# Editing a minibinder against an SPW repeat protein

The target is an SPW repeat domain-containing protein from Sphingobacterium sp., possibly just one domain of it.

Target sequence: MQRTISTSTHAFLDYLASVTLLGGPWIFGFQHEPMAKTISLLSGAAIAMVSFFTYFEGGVVRFLSMRVHLSLDALVGLSLIAVPMMFNFSDPGRTFIITMGTLNFAGAVSTWSSPPKDLVK

Starting binder: SEALKAKLKAFKDAWFALLPALVKLYREEDGADGEDAEEEEEEDERQVKIIQPILEKVFPAFAKYALSQQ

Folding the sequences together gives this model.
């Protein structure tokens, strides 16, 4: 398998996603929706915390292996897709959170996927 | 309410099952063997053991909050 995103690029995207999720309720106007706001804030904080403690270019207190980091990112991404369905969120929070979850999951799996172009040839 | 409780439990159970499974999958992709594979496995297990107690506190707190919003 060949990964398509460098760890440096991944670090930038994680912190960008974190800031976006932390600001999301106010940027997109769902700050009065308690569950959507909570999920956005919780996930943003989690992504930043995980990145802060990881052995990569974005890490400061380097404790977590990149393997554990990517695993947590994948789970956070899936959670951001699943939770709006569990609680029947309304737009715009629903669309925002699902979109951020999809992007986060894609970023996590892109670091270990085997793109078709890389098969033996 | 009971349906939501079941969903919250399933969500928690999925995290606890998938976290070590995903870590293992990524570790196998790295291709380490011998002593290196054992060292990576031990390190990953140690890190998961630190994370899981945190999740054990977070998920009940989230579940309690979620149920209060009904």
């Amino acid at each position: 398998m060949q990964r398509t995103i460098s760890t440096s690029t991944h670090a930038f995207l994680d912190y960008l996603a974190s800031v976006t999720l932390l600001g999301g309720p106010w940027i997109f106007g769902f700050q009065h929706e308690p569950m959507a706001k909570t999920i956005s804030l919780l996930s943003g904080a989690a992504i930043a915390m995980v990145s802060f403690f990881t052995y990569f270019e974005g890490g400061v207190v380097r404790f977590l292996s990149m393997r554990v980091h990517l695993s947590l990112d994948a789970l956070v991404g899936l959670s951001l897709i699943a939770v709006p369905m569990m609680f029947n969120f309304s737009d715009p929070g629903r669309t925002f959170i699902i979109t951020m979850g999809t992007l986060n999951f894609a970023g996590a799996v892109s670091t270990w996927s085997s793109p078709p172009k890389d098969l033996v040839k | 309410s009971e349906a939501l409780k079941a969903k919250l439990k399933a969500f928690k159970d999925a995290w606890f099952a998938l976290l070590p499974a995903l870590v293992k999958l990524y570790r196998e992709e790295d291709g380490a063997d011998g002593e290196d594979a054992e060292e990576e496995e031990e390190e990953d297990e140690r890190q998961v053991k630190i994370i899981q107690p945190i999740l054990e506190k977070v998920f009940p707190a989230f579940a309690k909050y979620a149920l209060s919003q009904q």

Every structure here, and every verdict on whether binding rises, falls or holds, is computed rather than measured.

## D44S and F62Y

Q: What do D44S and F62Y do to the starting binder, our first template?

A: The mutant ranks far lower, with no reliable pose. In the template, Asp44 hydrogen-bonds to target Ser65 and forms a salt bridge with Arg67, while Phe62 rests against target Met35, Ile39 and Phe87. Losing the charge or pushing a hydroxyl into that greasy patch could each be responsible.

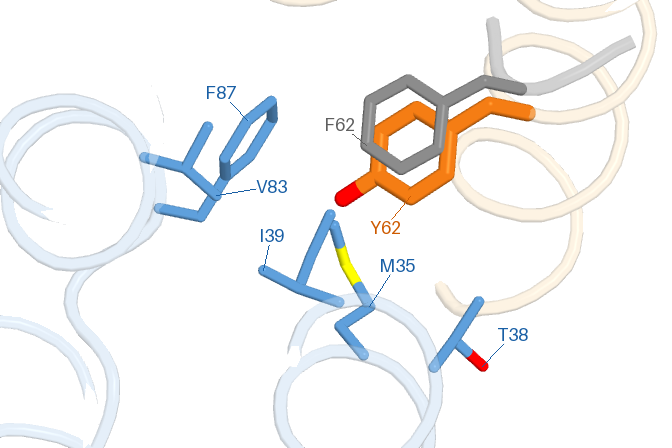
F62Y near target Met35, Ile39 and Phe87, with the old side chain gray, the new one orange and target residues blue. Dashes in these pictures mark polar contacts in a single prediction; some don't hold up in repeat predictions, and the text doesn't count them.

## R27M, Y65F and Q69R

Q: How do R27M, Y65F and Q69R fare?

A: Together they are predicted to be harmful. Met27 touches target Arg67 as Arg27 did, and Phe65 and Arg69 both add contact with target Pro34. Binder Phe11 loses target Met86, but the contacts offer no clear explanation.

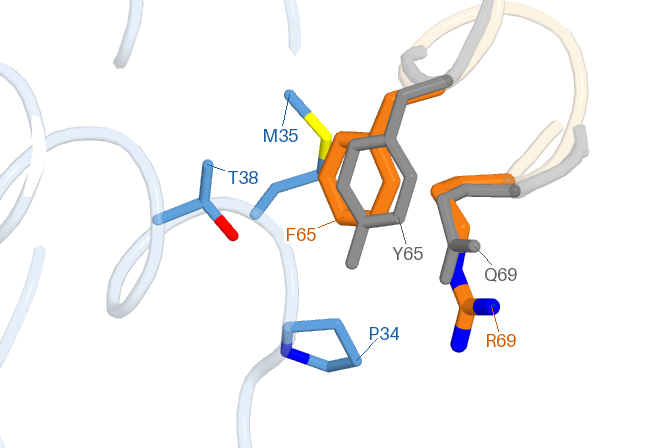
Y65F and Q69R beside target Pro34, Met35 and Thr38.

## L8F, Y26L and I51F

Q: What comes of L8F, Y26L and I51F?

A: This mutant is a poorer predicted binder. Phe8 settles against target Phe87, and Phe51 adds target Leu64. Leu26, however, gives up the tyrosine's contact with target Ser71 and its hydrogen bond to the Ala108 backbone, which may outweigh the added packing.

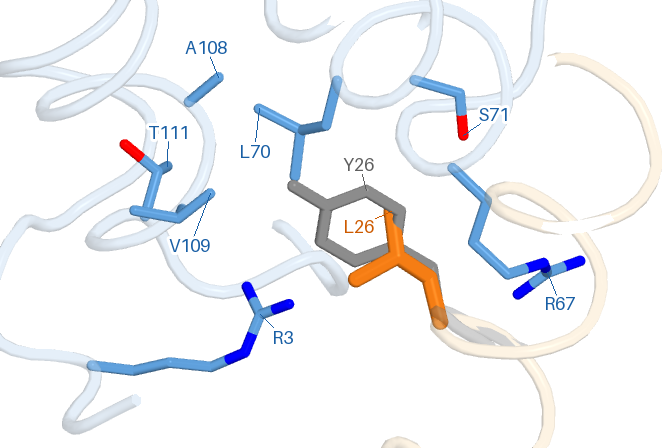
Y26L among target Arg67, Leu70, Ser71 and Ala108.

## F11R and E40D

Q: What happens with F11R and E40D?

A: They are predicted to destabilize the complex severely, and no dependable pose emerges. Binder Phe11 normally lies on target Ser79, Val83 and Met86, a mostly nonpolar surface that probably suits arginine poorly. Asp40 keeps the charge that paired Glu40 with target Arg67, but has less reach.

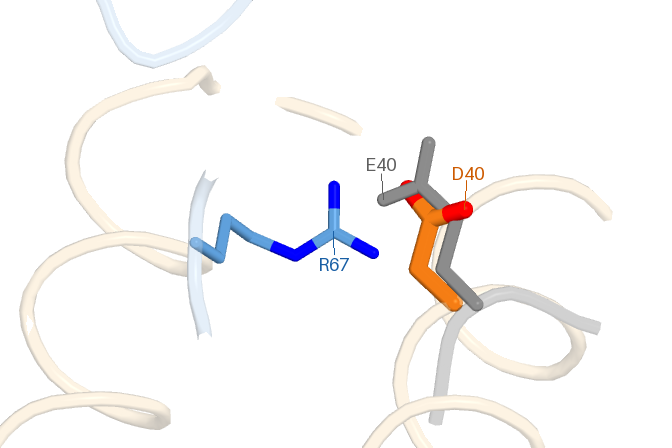
E40D next to target Arg67.

## L19T and Y65S

Q: Where do L19T and Y65S leave the design?

A: It ranks much lower. Binder Leu19 sits against target Leu72 and Leu75, which the shorter threonine only grazes. Ser65 gains hydrogen bonds to the backbone of target Pro34 and Met35, but these plausibly cannot make up for the nonpolar surface lost at both positions.

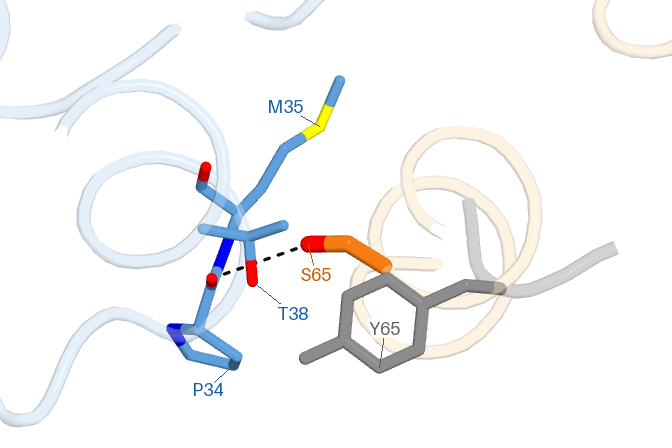
Y65S beside target Pro34, Met35 and Thr38.

## E40A and D44E

Q: What is the effect of E40A and D44E?

A: The pair is predicted to be advantageous and becomes the template. Ala40 surrenders its salt bridge to target Arg67. Glu44 keeps the aspartate's bonds to target Ser65 and Arg67, and now also packs against both and Val68. One longer acid may fit here better than two neighboring ones.

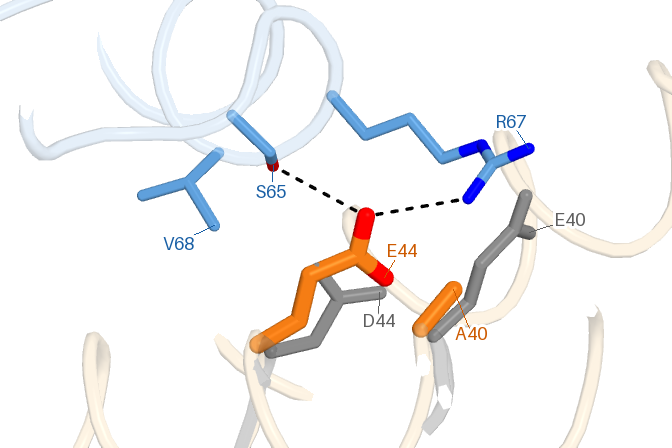
D44E and E40A near target Ser65, Arg67 and Val68.

## W15E and D30N

Q: How does the new template respond to W15E and D30N?

A: The replacements are predicted to be very damaging, leaving the pose uncertain. Binder Trp15 covers target Leu75 and Val76 and hydrogen-bonds to Ser79, so glutamate likely puts a charge where a large ring fits. Asn30 also removes the charge that paired Asp30 with target Arg67.

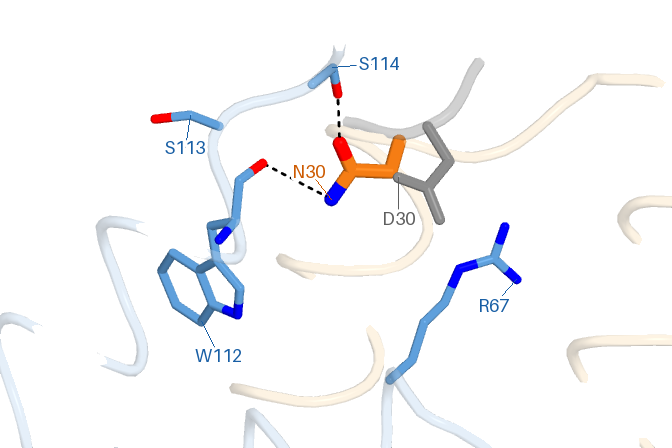
D30N near target Arg67, Trp112, Ser113 and Ser114.

## L22F and D30T

Q: What about L22F and D30T?

A: The mutant ranks lower. Phe22 keeps the leucine's contacts with target Ser71 and Leu75 and adds Ala74 and Leu78. Thr30 trades a salt bridge with target Arg67 for a hydrogen bond and lets go of Ser113. Either crowding by the ring or the changed polar contacts could be the cost.

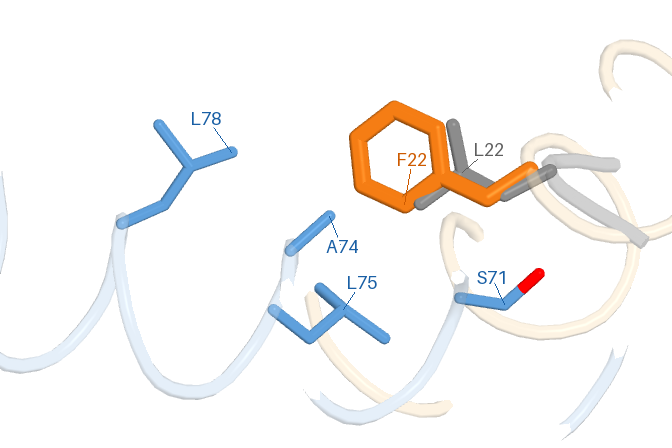
L22F against target Ser71, Ala74, Leu75 and Leu78.

## K7E and R27E

Q: What follows from the charge reversals K7E and R27E?

A: They give a far poorer predicted binder that cannot be placed confidently. In the template, Lys7 only brushes target Met86 and Arg27 leans on target Arg67. Such modest contacts do not explain the drop, though extra negative charge on an already acidic binder might contribute.

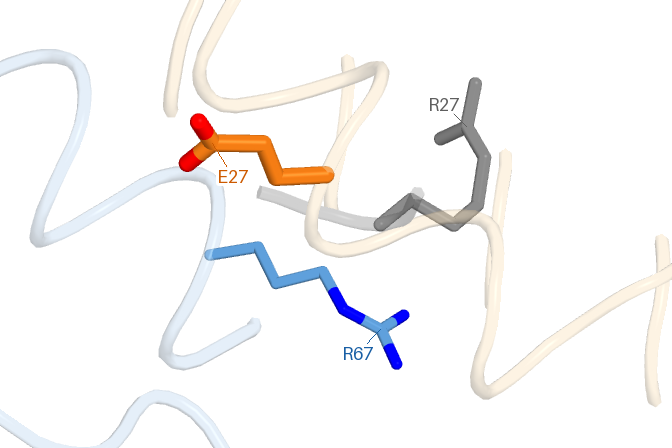
R27E near target Arg67, with the mutant laid onto the template's pose.

## L19F, D30E and I50T

Q: How do L19F, D30E and I50T compare with the template?

A: The trio is predicted to destabilize the complex. Phe19 extends its packing to target Val68 and Ser71. Glu30 keeps the salt bridge to target Arg67 but loses Ser113, and Thr50 abandons the isoleucine's contact with target Phe63. Those losses may outweigh the ring's wider reach.

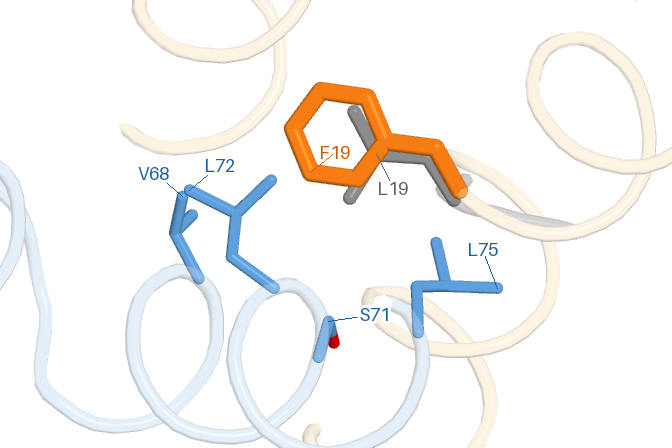
L19F among target Val68, Ser71, Leu72 and Leu75.

## A32P and Y65L

Q: What do A32P and Y65L bring?

A: They are predicted to be helpful, and both enter the template. Leu65 keeps the tyrosine's contacts with target Met35 and Thr38 and adds Pro34. Pro32, like the alanine, hardly meets the target but may stiffen the binder's loop. Elsewhere, binder Lys7 gains a hydrogen bond to the target's Met86 backbone, while binder Arg27 and Asp30 release target Arg67.

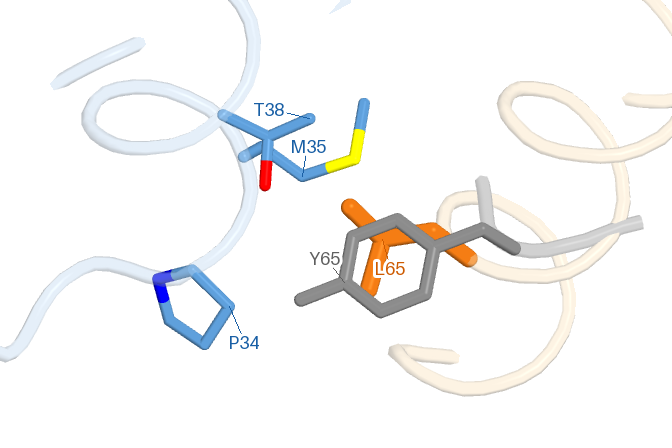
Y65L beside target Pro34, Met35 and Thr38.

## P32D, E44D and L65Y

Q: What results from P32D, E44D and L65Y?

A: This combination ranks below the template. Asp32 makes no lasting target contact. Asp44 still bonds to target Ser65 and Arg67 but no longer packs against Ser65 or Val68, and Tyr65 loses target Pro34. Reduced packing is a plausible cause.

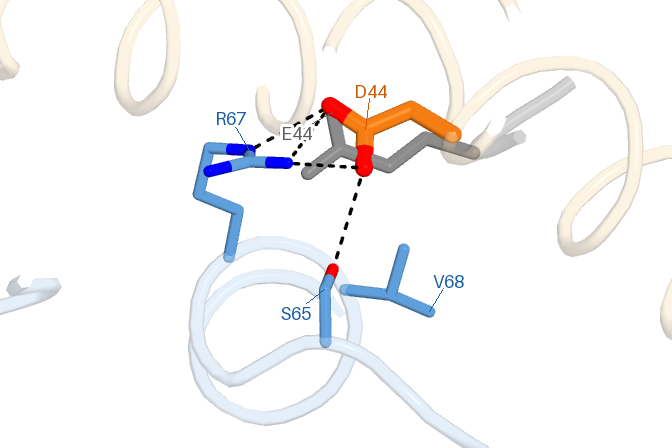
E44D near target Ser65, Arg67 and Val68.

## E44D and L65Y

Q: And E44D and L65Y with binder Pro32 left in place?

A: Again the mutant is a poorer predicted binder. Asp44 keeps its polar bonds but sheds the glutamate's packing, and Tyr65 misses target Pro34. The drop therefore does not require losing the proline. Glu44, Leu65 or both appear to matter, though their shares remain unresolved.

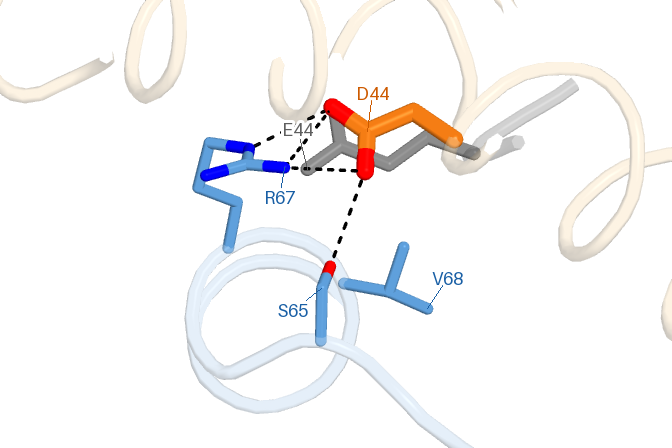
E44D alongside target Ser65, Arg67 and Val68.

## K7L and Q69F

Q: How do the hydrophobic replacements K7L and Q69F perform?

A: They are predicted to be very harmful. Leu7 touches target Met86 but cannot make the lysine's hydrogen bond to its backbone. Phe69 meets target Pro34 and Met35 as the glutamine did, while binder Leu65 loses both and binder Phe62 loses target Phe87. The new ring may be displacing its neighbors.

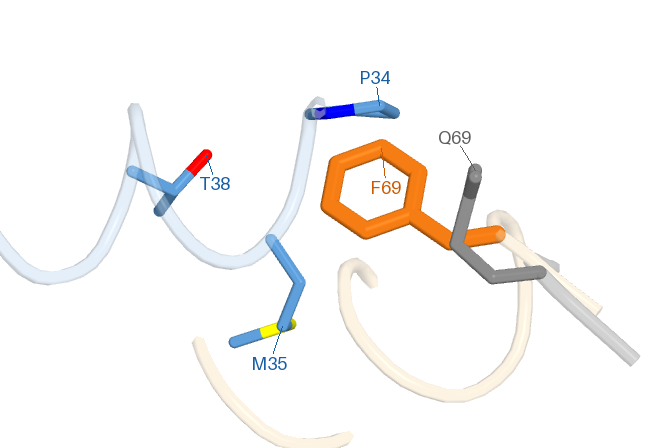
Q69F beside target Pro34, Met35 and Thr38.

## E43D, K49E and Q52K

Q: What changes with E43D, K49E and Q52K?

A: The mutant ranks higher and becomes the template. Position 43 goes from skimming target Phe63 to skimming target Lys121, and positions 49 and 52 have no consistent target contact before or after. The interface does not explain the gain, which might come from charge interactions within the binder's second helix.

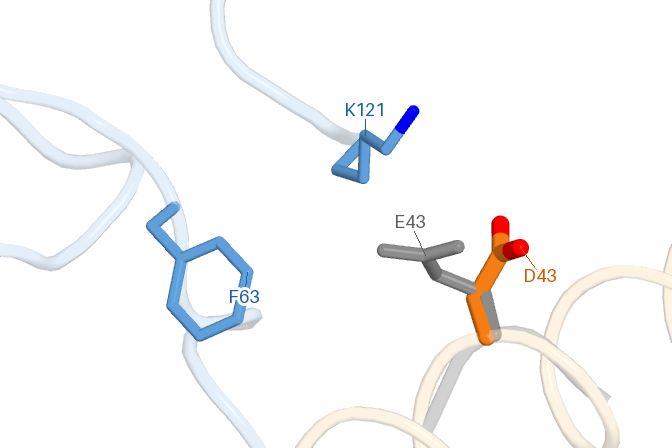
E43D with target Phe63 and Lys121.

## L19M, R27Y and G31Y

Q: What is the verdict on L19M, R27Y and G31Y?

A: The mutant ranks far lower. Met19 retains target Leu72 and Leu75, and both tyrosines, like their predecessors, scarcely reach target Arg67. Binder Asp30 regains its salt bridge to Arg67 but loses packing on target Ser113 and a backbone hydrogen bond to Ser114. Replacing the flexible glycine may reshape the binder's loop.

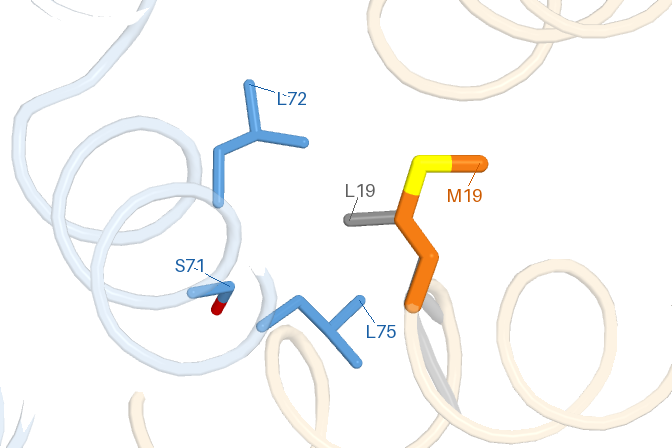
L19M near target Ser71, Leu72 and Leu75.

## What this target wants

The best design carries A32P, E40A, E43D, D44E, K49E, Q52K and Y65L. It ranks far above the start, and its predicted interface is confident.

Final binder: SEALKAKLKAFKDAWFALLPALVKLYREEDGPDGEDAEEAEEDEERQVEIIKPILEKVFPAFAKLALSQQ

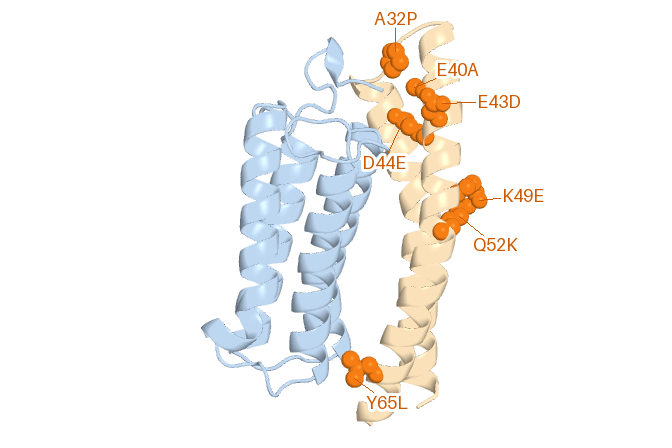
The final complex, with the target pale blue, the binder pale orange and side chains that differ from the start as orange spheres.

Because replacements always came in groups, advice on single positions is inference. On the binder's first helix, the predictions favor a nonpolar face: Phe11 on target Val83 and Met86, Trp15 on Leu75 and Val76, and Leu19 and Leu22 around Leu75. Polar groups flank it, with binder Lys7 and Tyr26 bonding to the target backbone, and binder Asp30 engaging target Arg3, Ser113 and Ser114.

On the second helix, they favor glutamate at 44 to span target Ser65, Arg67 and Val68. The untested binder Gln47 hydrogen-bonds to the target backbone nearby. Nonpolar side chains complete the fit: Ile50 on target Phe63, Phe62 on Met35 and Phe87, and Leu65 on Pro34, Met35 and Thr38.

The predictions argue against charges at binder positions 11 and 15, small polar residues at 19, 50 and 65, and extra aromatic bulk, since every mutant that introduced a new aromatic residue ranks lower. Nor do they reward simply collecting salt bridges to target Arg67: the binder gives up those from positions 40 and 30 in steps that improve its predicted binding.